# Fitting a nanobody to a DUF4625 domain

A surface built from β-strands poses a mixed chemical problem: nonpolar side chains favor burial, while the backbone and polar groups beside them need hydrogen-bonding partners. Here such a surface belonged to a DUF4625 domain-containing protein from a Bacteroidota bacterium, and the binder was a nanobody. All structures and outcomes below were computed, and no affinity was measured.

Target sequence: MKNTLKTLLIATLIISLSACKDDESTPEPPAVNFLFADPISEKAYGFGDTVHINGVITFDNELHGYELNIHSEHFDSTVHTVHNHEDGKTIHVHSHWVNDLTHHTDMTLTIDALTDHDGTKGTKVIHFHCHPM

Starting nanobody: QVQLVESGGGLVQPGGSLRLSCAASRSVSSFALVGWYRQAPGKERESVASHFLGVATIYADSVKGRFTISRDNAKNTVYLQMNSLKPEDTAVYYCTTQEEGDEERSWGQGTQVTVSS

Co-folded model of the target and the binder:
């Protein structure tokens, strides 16, 4: 609240004066909409708990699938990966992974939605936590 | 801070119906997400229904076709219509909301639903 106004003024002064000579020729990045009910951001999961991934991805144009992965920061490893090749303007995401990790770890879920065949993508990141026994 | 109060739980026989209500202290039309979760004894809380305003509604597979989330903006109330209830639907049901631009969820205190013969 109190710091937001000062931050906005500083950011606007520094960036917008140097970047905005030709705003109509600058393509906007793809506007992929990521709506996830699960996992809830920063939720903690115990050993043996199921991490549900429930959401929907929408885009004004056709999506060309998605890839998701769950990464453990402590183990520096990917524990779950899904490759989906569904085409459409709305893609439902439904997956799960059971926590079997043996140490406390921060977890990063990354969802990449493909917006063309050239590798252009929108990305969503959701953080959660896992505990051992 | 948003306050949420659930009601409408109770004891019902298998095959019965209940309608849960969730009264919100702010307009429900301003939330990016309204939803229902449940927690059975000894289990983790699980998603039942989530409504992303203007975009989509997601139901758990175990309740698809039996449960319907809805809202009444004039009453600042979110509903869960539960039909064809089964003993495995027995749980405390929680209402949740998330405001646009806020990653923190608000939760109610829960209402008990018991399905038994």
């Amino acid at each position: 609240m109190k710091n937001t106004l000062k931050t906005l003024l500083i950011a606007t002064l520094i960036i917008s004066l140097s970047a905005c000579k030709d705003d109509e020729s600058t393509p906007e990045p793809p506007a992929v909409n990521f709506l996830f009910a699960d996992p809830i951001s920063e939720k903690a999961y115990g050993f043996g708990d199921t991490v549900h991934i429930n959401g929907v991805i929408t885009f004004d144009n056709e999506l060309h699938g998605y890839e998701l992965n769950i990464h453990s920061e402590h183990f520096d490893s990917t524990v779950h990966t899904v490759h989906n090749h569904e085409d459409g303007k709305t893609i439902h995401v439904h997956s799960h992974w059971v926590n079997d990790l043996t140490h406390h770890t921060d977890m990063t879920l990354t969802i990449d939605a493909l917006t063309d065949h050239d590798g252009t993508k929108g990305t969503k990141v959701i953080h959660f936590h896992c505990h051992p026994m | 801070q948003v306050q949420l109060v659930e009601s409408g739980g109770g004891l019902v026989q298998p095959g019965g119906s209940l309608r849960l209500s969730c009264a919100a202290s702010r307009s429900v039309s301003s939330f990016a997400l309204v939803g229902w979760y449940r927690q059975a004894p000894g289990k983790e809380r699980e998603s039942v229904a989530s409504h992303f305003l203007g975009v989509a509604t997601i139901y758990a597979d175990s309740v698809k076709g039996r449960f319907t989330i809805s809202r009444d903006n004039a009453k600042n109330t979110v509903y869960l219509q539960m039909n064809s209830l089964k003993p495995e639907d027995t749980a405390v049901y929680y209402c949740t909301t998330q405001e646009e631009g806020d990653e923190e969820r608000s939760w109610g205190q829960g209402t008990q639903v018991t399905v038994s013969s």

Numbering is sequential along each chain rather than by antibody convention. Initially, the binder's CDR2 residues Phe52, Val55 and Ile58 lay against target Leu35–Ala37, Gly55 and Val56. Binder Tyr37 and Arg105 hydrogen-bonded to the backbone of target Ala37, and Tyr37 and Trp107 covered target Ile40. Each trial edited the current lead, at first this starting nanobody.

## Arg105Asn

With Arg105Asn, the target was predicted to be held far more weakly. This CDR3 arginine had hydrogen-bonded to the backbone of target Ala37, and the variant could not be placed reliably. Asparagine may be too short for that bond, although this need not explain the whole loss.

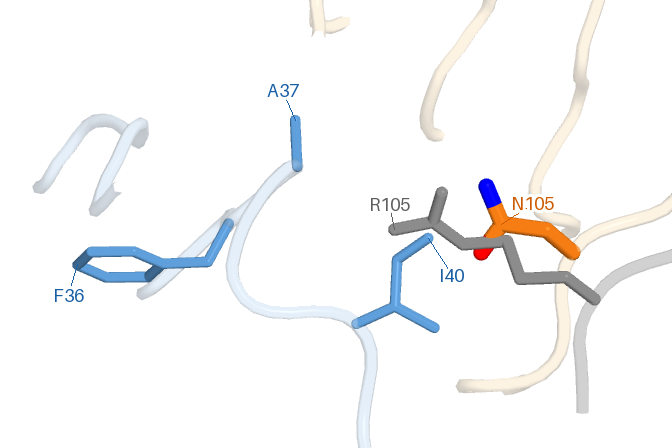
Arg105Asn near target Phe36, Ala37 and Ile40, with the old side chain gray, the new one orange and target residues blue. Only one of the repeated predictions is pictured each time, with dashes for its possible hydrogen bonds; a bond that most other predictions lack is treated as absent in the text.

## Phe52Arg/Val55Ile

Put simply, Phe52Arg/Val55Ile made the modelled binder stick less tightly. Both original residues had touched target Leu35. The nanobody now docked differently, with Arg52 against target Phe47 and Thr102 and bonded to the Pro132 backbone, and Ile55 against target Met133. Neither edit could be blamed individually.

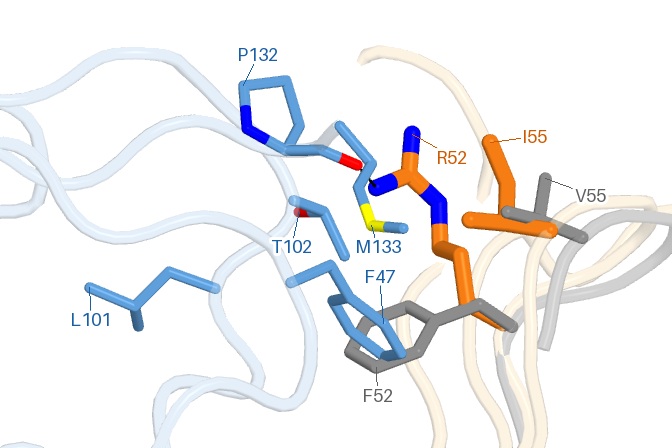
Phe52Arg/Val55Ile near target Phe47, Thr102, Pro132 and Met133, with the old binder laid onto the new pose.

## Ile58Val

In silico, the Ile58Val variant's affinity declined relative to the current lead. The isoleucine had rested on target Gly55 and Val56, and trimming one carbon left the docking uncertain, perhaps because valine reached that strand less well.

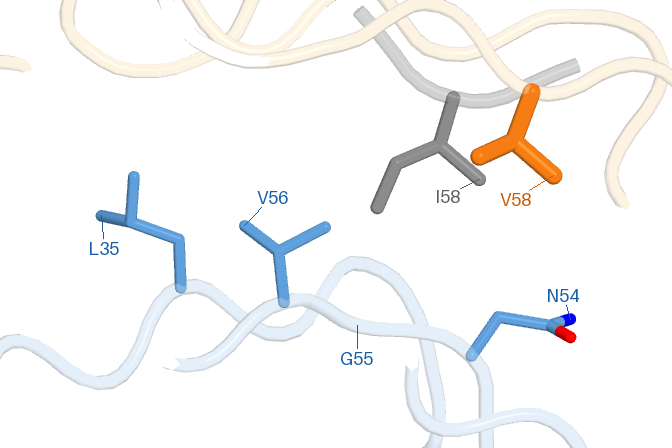
Ile58Val near target Asn54, Gly55 and Val56.

## Phe52Tyr

With Phe52Tyr, predicted binding deteriorated sharply. The phenyl ring had covered target Leu35, Phe36 and Ala37, but no dependable arrangement emerged with tyrosine. Its hydroxyl may have lacked room or a partner on this nonpolar patch.

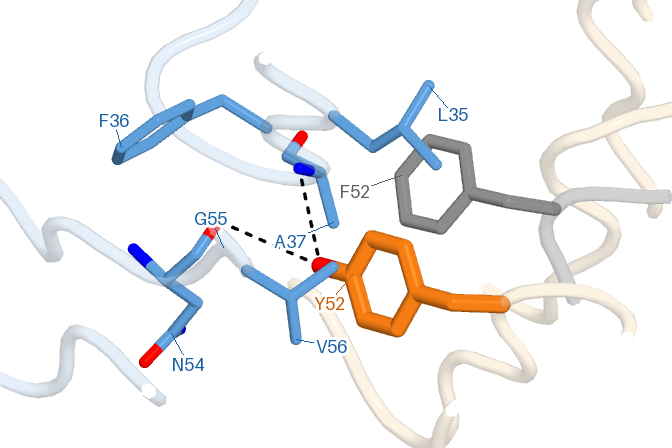
Phe52Tyr near target Leu35, Phe36 and Ala37.

## Ser50Gly

The Ser50Gly variant was severely impaired in computed binding. This CDR2 serine had only grazed target Ala37, so its contacts hardly explained why the docking became unreliable. Glycine may have loosened the binder's own structure.

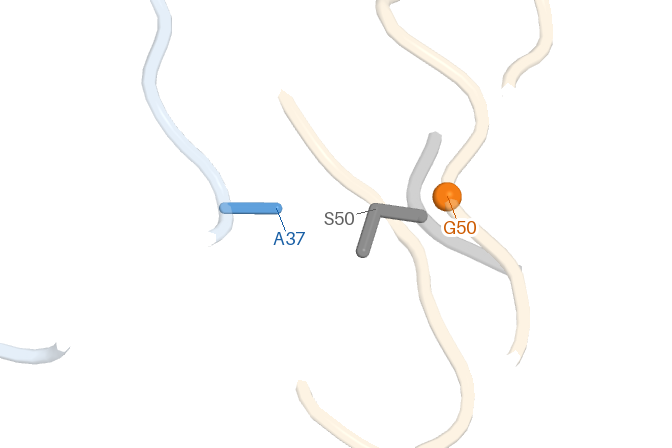
Ser50Gly near target Ala37.

## Phe52Gln

With Phe52Gln, the target was expected to be held about equally tightly, and the edit was not kept. Like arginine before it, glutamine left target Leu35–Ala37 for Phe47, Thr102 and the Pro132 backbone. The similar outcome thus described a different pose and did not show that the original patch accepted a polar residue.

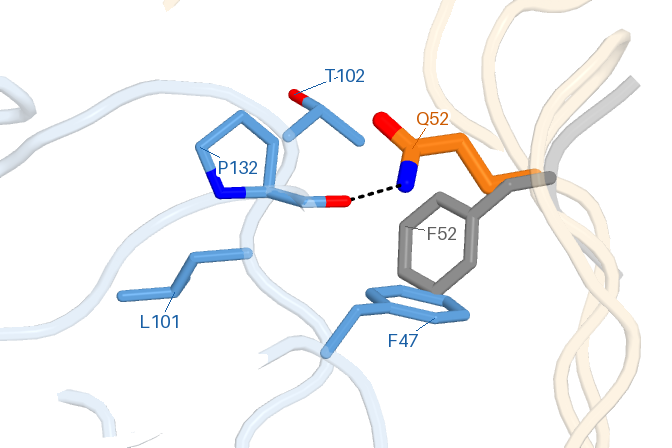
Phe52Gln near target Phe47, Thr102 and Pro132, with the old binder laid onto the new pose.

## Phe52Lys/Ile58Pro

Phe52Lys/Ile58Pro made the binder stick far less tightly in the prediction. Nonpolar contacts with target Leu35–Ala37, Gly55 and Val56 gave way to an unresolved docking. Either the charge or proline's backbone constraint could have been responsible.

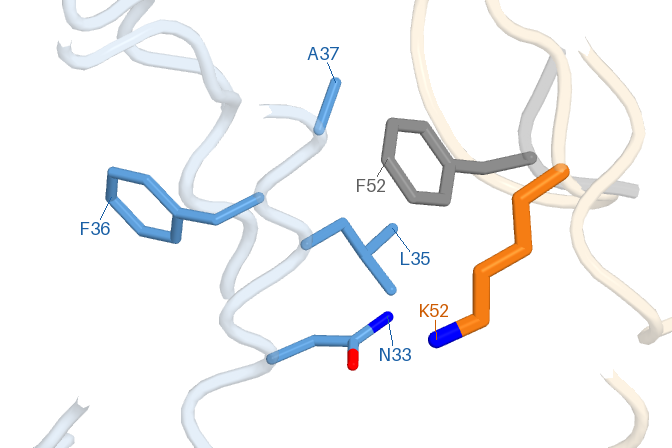
Phe52Lys near target Leu35, Phe36 and Ala37, with the variant laid onto the earlier pose.

## Glu100Leu

In silico, the Glu100Leu variant's affinity improved greatly, and it became the current lead. The CDR3 glutamate had no lasting partner, whereas leucine lay against target Asn33. Binder Ala32 and Leu33 also reached target Leu35, and Glu44 met target Lys43, although Tyr37 lost its bond to target Asp38. Replacing an unpaired charge with a nonpolar group plausibly let the loop settle against the strand.

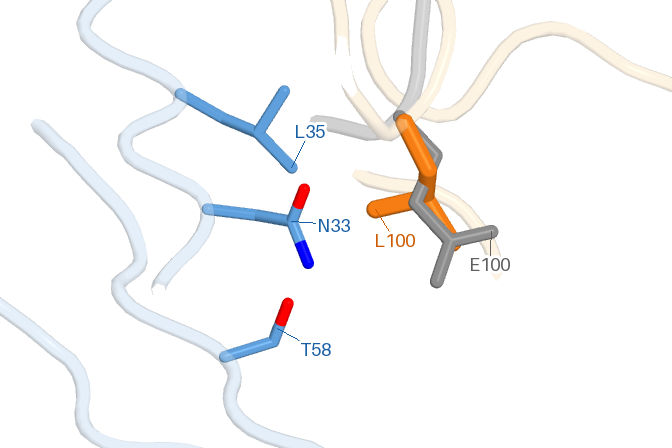
Glu100Leu near target Asn33, Leu35 and Thr58, with the old binder laid onto the new pose.

## Ser50Gly with Leu100 present

When Ser50Gly was applied to the new lead, predicted binding again deteriorated steeply. Serine's contact with target Ala37 had remained marginal, yet glycine once more left the docking uncertain, suggesting that the position needed a side chain.

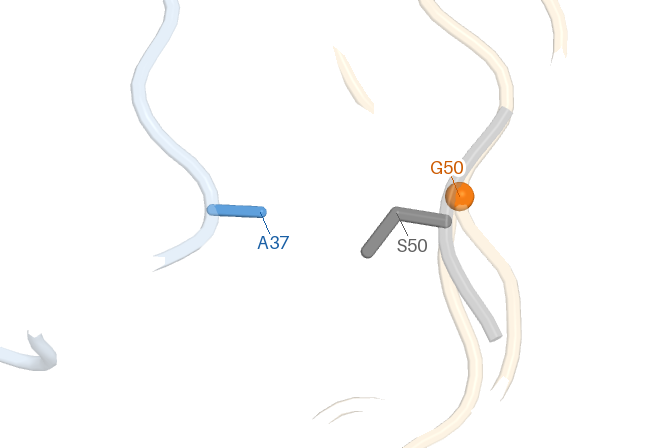
Ser50Gly near target Ala37.

## Leu33Ile

The Leu33Ile variant's computed binding was heavily impaired. In CDR1, isoleucine kept leucine's contact with target Leu35 and added Ala37, but binder Glu44 and Arg45 lost their hold on target Ile40, Lys43 and Ala44. Branching nearer the backbone may have altered the seating, though gains elsewhere left the size of the loss unexplained.

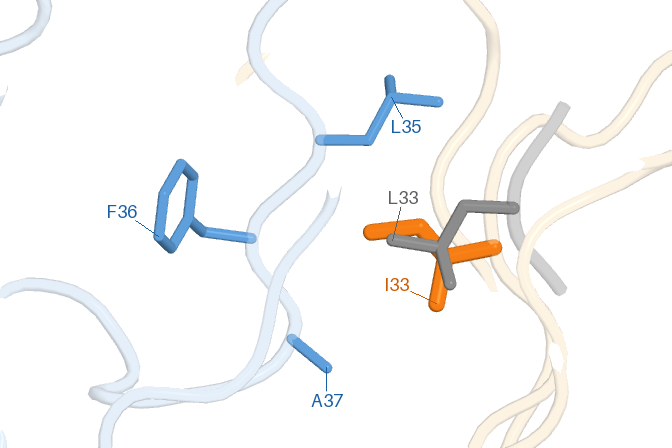
Leu33Ile near target Leu35, Phe36 and Ala37.

## Phe52Tyr/Leu100Ser

With Phe52Tyr/Leu100Ser, the modelled hold on the target was far weaker. Phe52 had spanned target Leu35, Gly55 and Val56, and Leu100 had covered target Asn33; the variant found no trustworthy placement. Since tyrosine alone had been damaging earlier, serine's share was unknown.

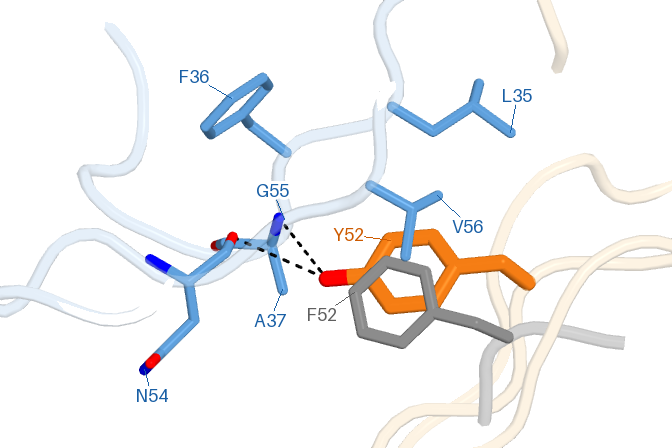
Phe52Tyr near target Leu35, Gly55 and Val56.

## Leu100Lys

Put simply, Leu100Lys made the modelled binder stick less tightly. Lysine lost leucine's contact with target Asn33, the pose shifted, and binder Ala32 and Leu33 left target Leu35. With both charges now inferior to leucine, nonpolar character seemed to be what mattered.

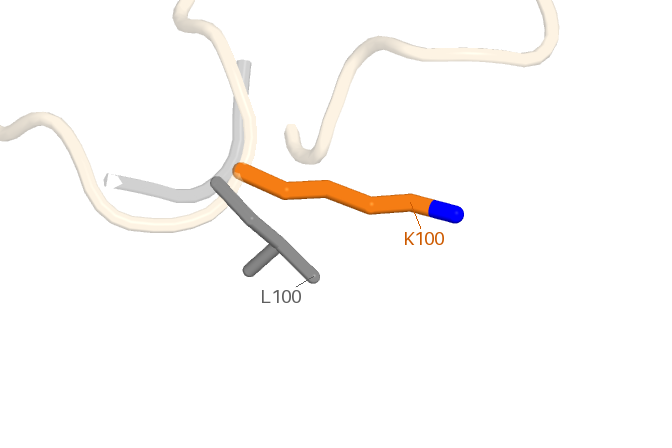
Leu100Lys, with the old binder laid onto the new pose and no target residue close enough to draw.

## Ile58Leu/Gly101Asn

In silico, the Ile58Leu/Gly101Asn variant's affinity declined markedly. Residue 58 moved from target Asn54 to Gly55, and the backbone hydrogen bond from Gly101 to target Asn33 vanished as the pose shifted. The loop may have needed glycine's flexibility, but the edits were not separated.

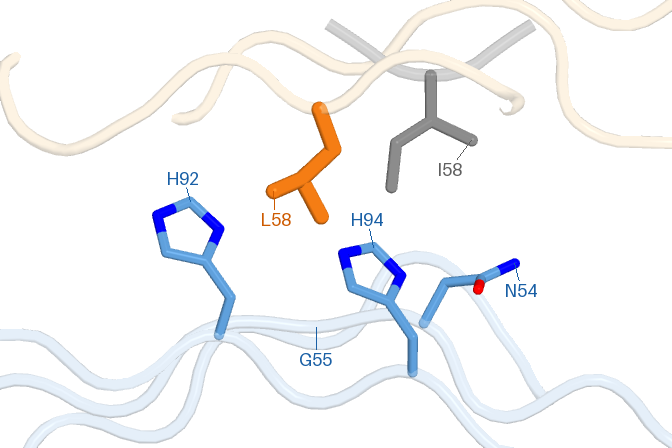
Ile58Leu near target Asn54, Gly55 and His92.

## Glu99Asp

With Glu99Asp, predicted binding held roughly steady, and the lead was unchanged. This CDR3 glutamate had no persistent partner and aspartate merely brushed target Leu35, so shortening the acid apparently mattered little.

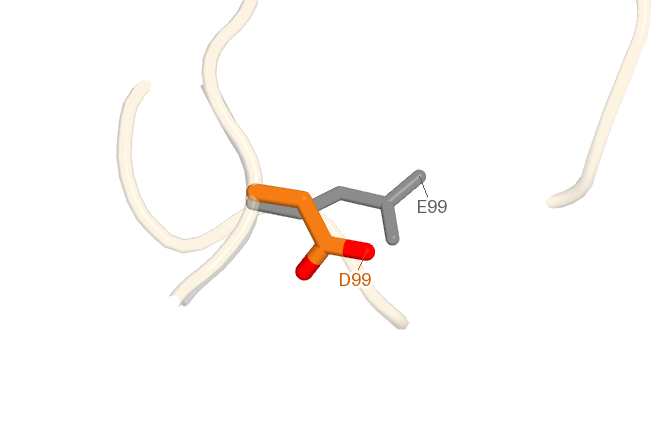
Glu99Asp, with no target residue close enough to draw.

## Ser50Tyr

The Ser50Tyr variant was improved in computed binding and became the current lead. Where serine had skimmed target Ala37, tyrosine lay across Ala37, Asp38 and Asn54 and hydrogen-bonded to the latter two. Its ring probably filled vacant space while its hydroxyl found polar partners, which may have been missing for tyrosine at position 52.

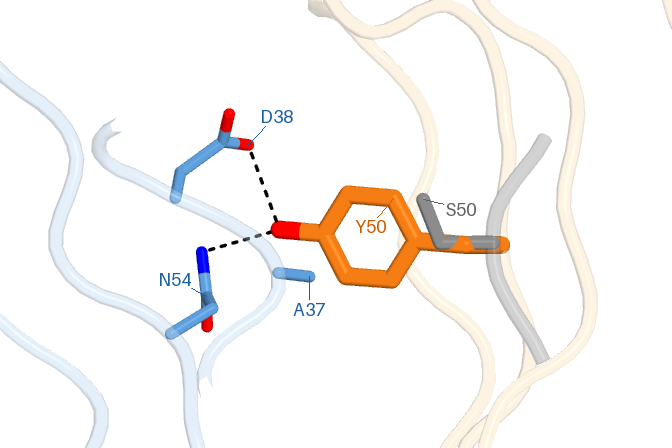
Ser50Tyr near target Ala37, Asp38 and Asn54.

## Phe52Met/Ile58Met

With Phe52Met/Ile58Met, the target was expected to be held about as tightly, and the pair was not adopted. Met52 retained the ring's contacts with target Leu35 and Asn54–Val56, losing Ala37, while Met58 gave up target Asn54. A flexible nonpolar chain could apparently stand in for the ring in this setting.

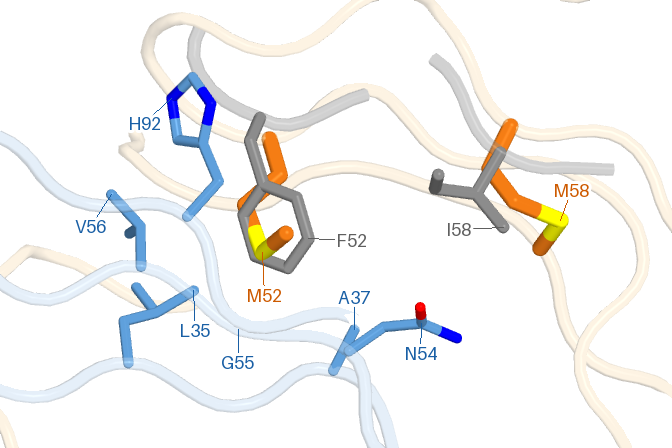
Phe52Met/Ile58Met near target Leu35, Asn54, Gly55 and Val56.

## Asp102Glu/Arg105Pro

Asp102Glu/Arg105Pro made the modelled binder stick more tightly, and both edits were carried forward. Glu102 lightly touched target Phe34, where aspartate had made no stable contact, while proline surrendered arginine's bonds to the target backbone at Phe36 and Ala37. Meanwhile, binder Gln98 regained a bond to the target's Phe34 backbone, and Gly101 one to Asn33. The pair may have favored a better CDR3 shape, though neither edit earned the credit alone.

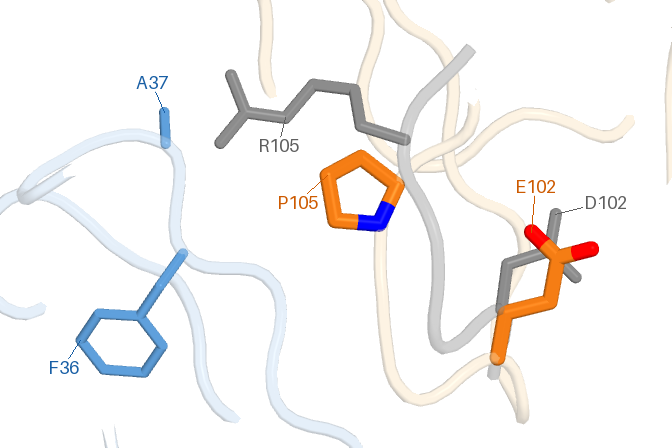
Asp102Glu/Arg105Pro near target Phe36 and Ala37.

## Val55Asn/Gly101Leu

In silico, the Val55Asn/Gly101Leu variant's affinity fell far below the current lead's. Asn55 lost valine's contacts with target Val56 and His92, and Leu101 only skimmed target Asn33, to which glycine's backbone had bonded. Either loss could have contributed.

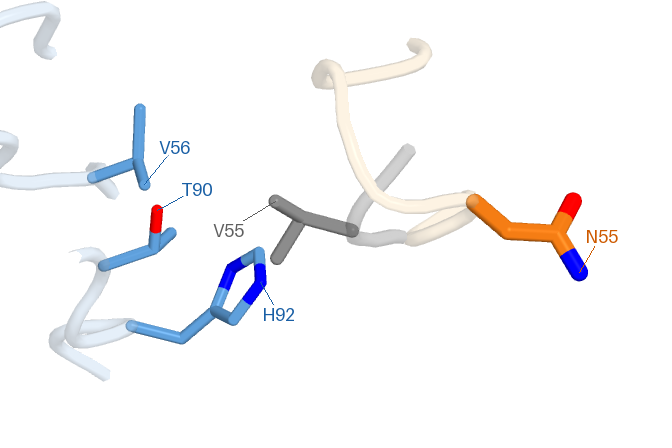
Val55Asn near target Val56, Thr90 and His92.

## Ser50Tyr/Glu100Leu/Asp102Glu/Arg105Pro

The best design combined these edits. It was predicted to bind far better than the starting nanobody, through a confidently modelled interface.

Final nanobody: QVQLVESGGGLVQPGGSLRLSCAASRSVSSFALVGWYRQAPGKERESVAYHFLGVATIYADSVKGRFTISRDNAKNTVYLQMNSLKPEDTAVYYCTTQELGEEEPSWGQGTQVTVSS

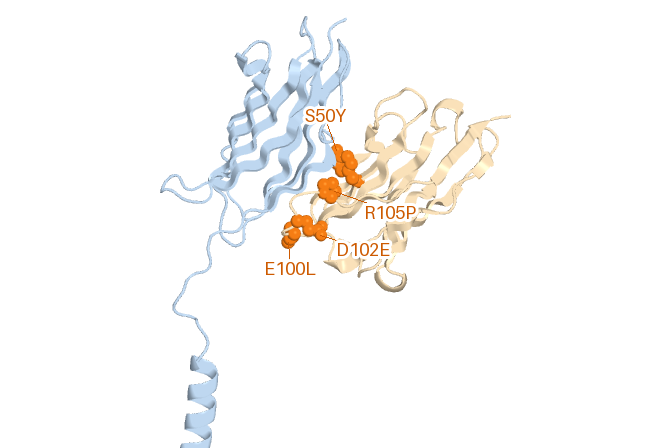
The final complex, with the target pale blue, the binder pale orange and side chains differing from the start as orange spheres.

The predictions favored nonpolar cover over the target's Asn33–Ala37 strand and neighboring Val56: leucine at binder positions 33 and 100, phenylalanine or possibly methionine at 52, and valine at 55. At the polar border formed by target Asp38 and Asn54, they favored Tyr50, which both filled space and hydrogen-bonded. Around this core, binder Tyr37 and Gln98 bonded to the target backbone, Tyr37, Arg45 and Trp107 covered target Ile40, and Glu104 formed a salt bridge with target Lys124. Arg105 was dispensable when replaced by proline alongside Glu102.

The predictions disfavored glycine at binder position 50, isoleucine at 33, charge at 100 and, on the starting nanobody, valine at 58 and asparagine at 105. Polar residues at 52 displaced or unsettled the pose. They also favored keeping Gly101 for its backbone bond to target Asn33, although it was only ever replaced alongside another edit.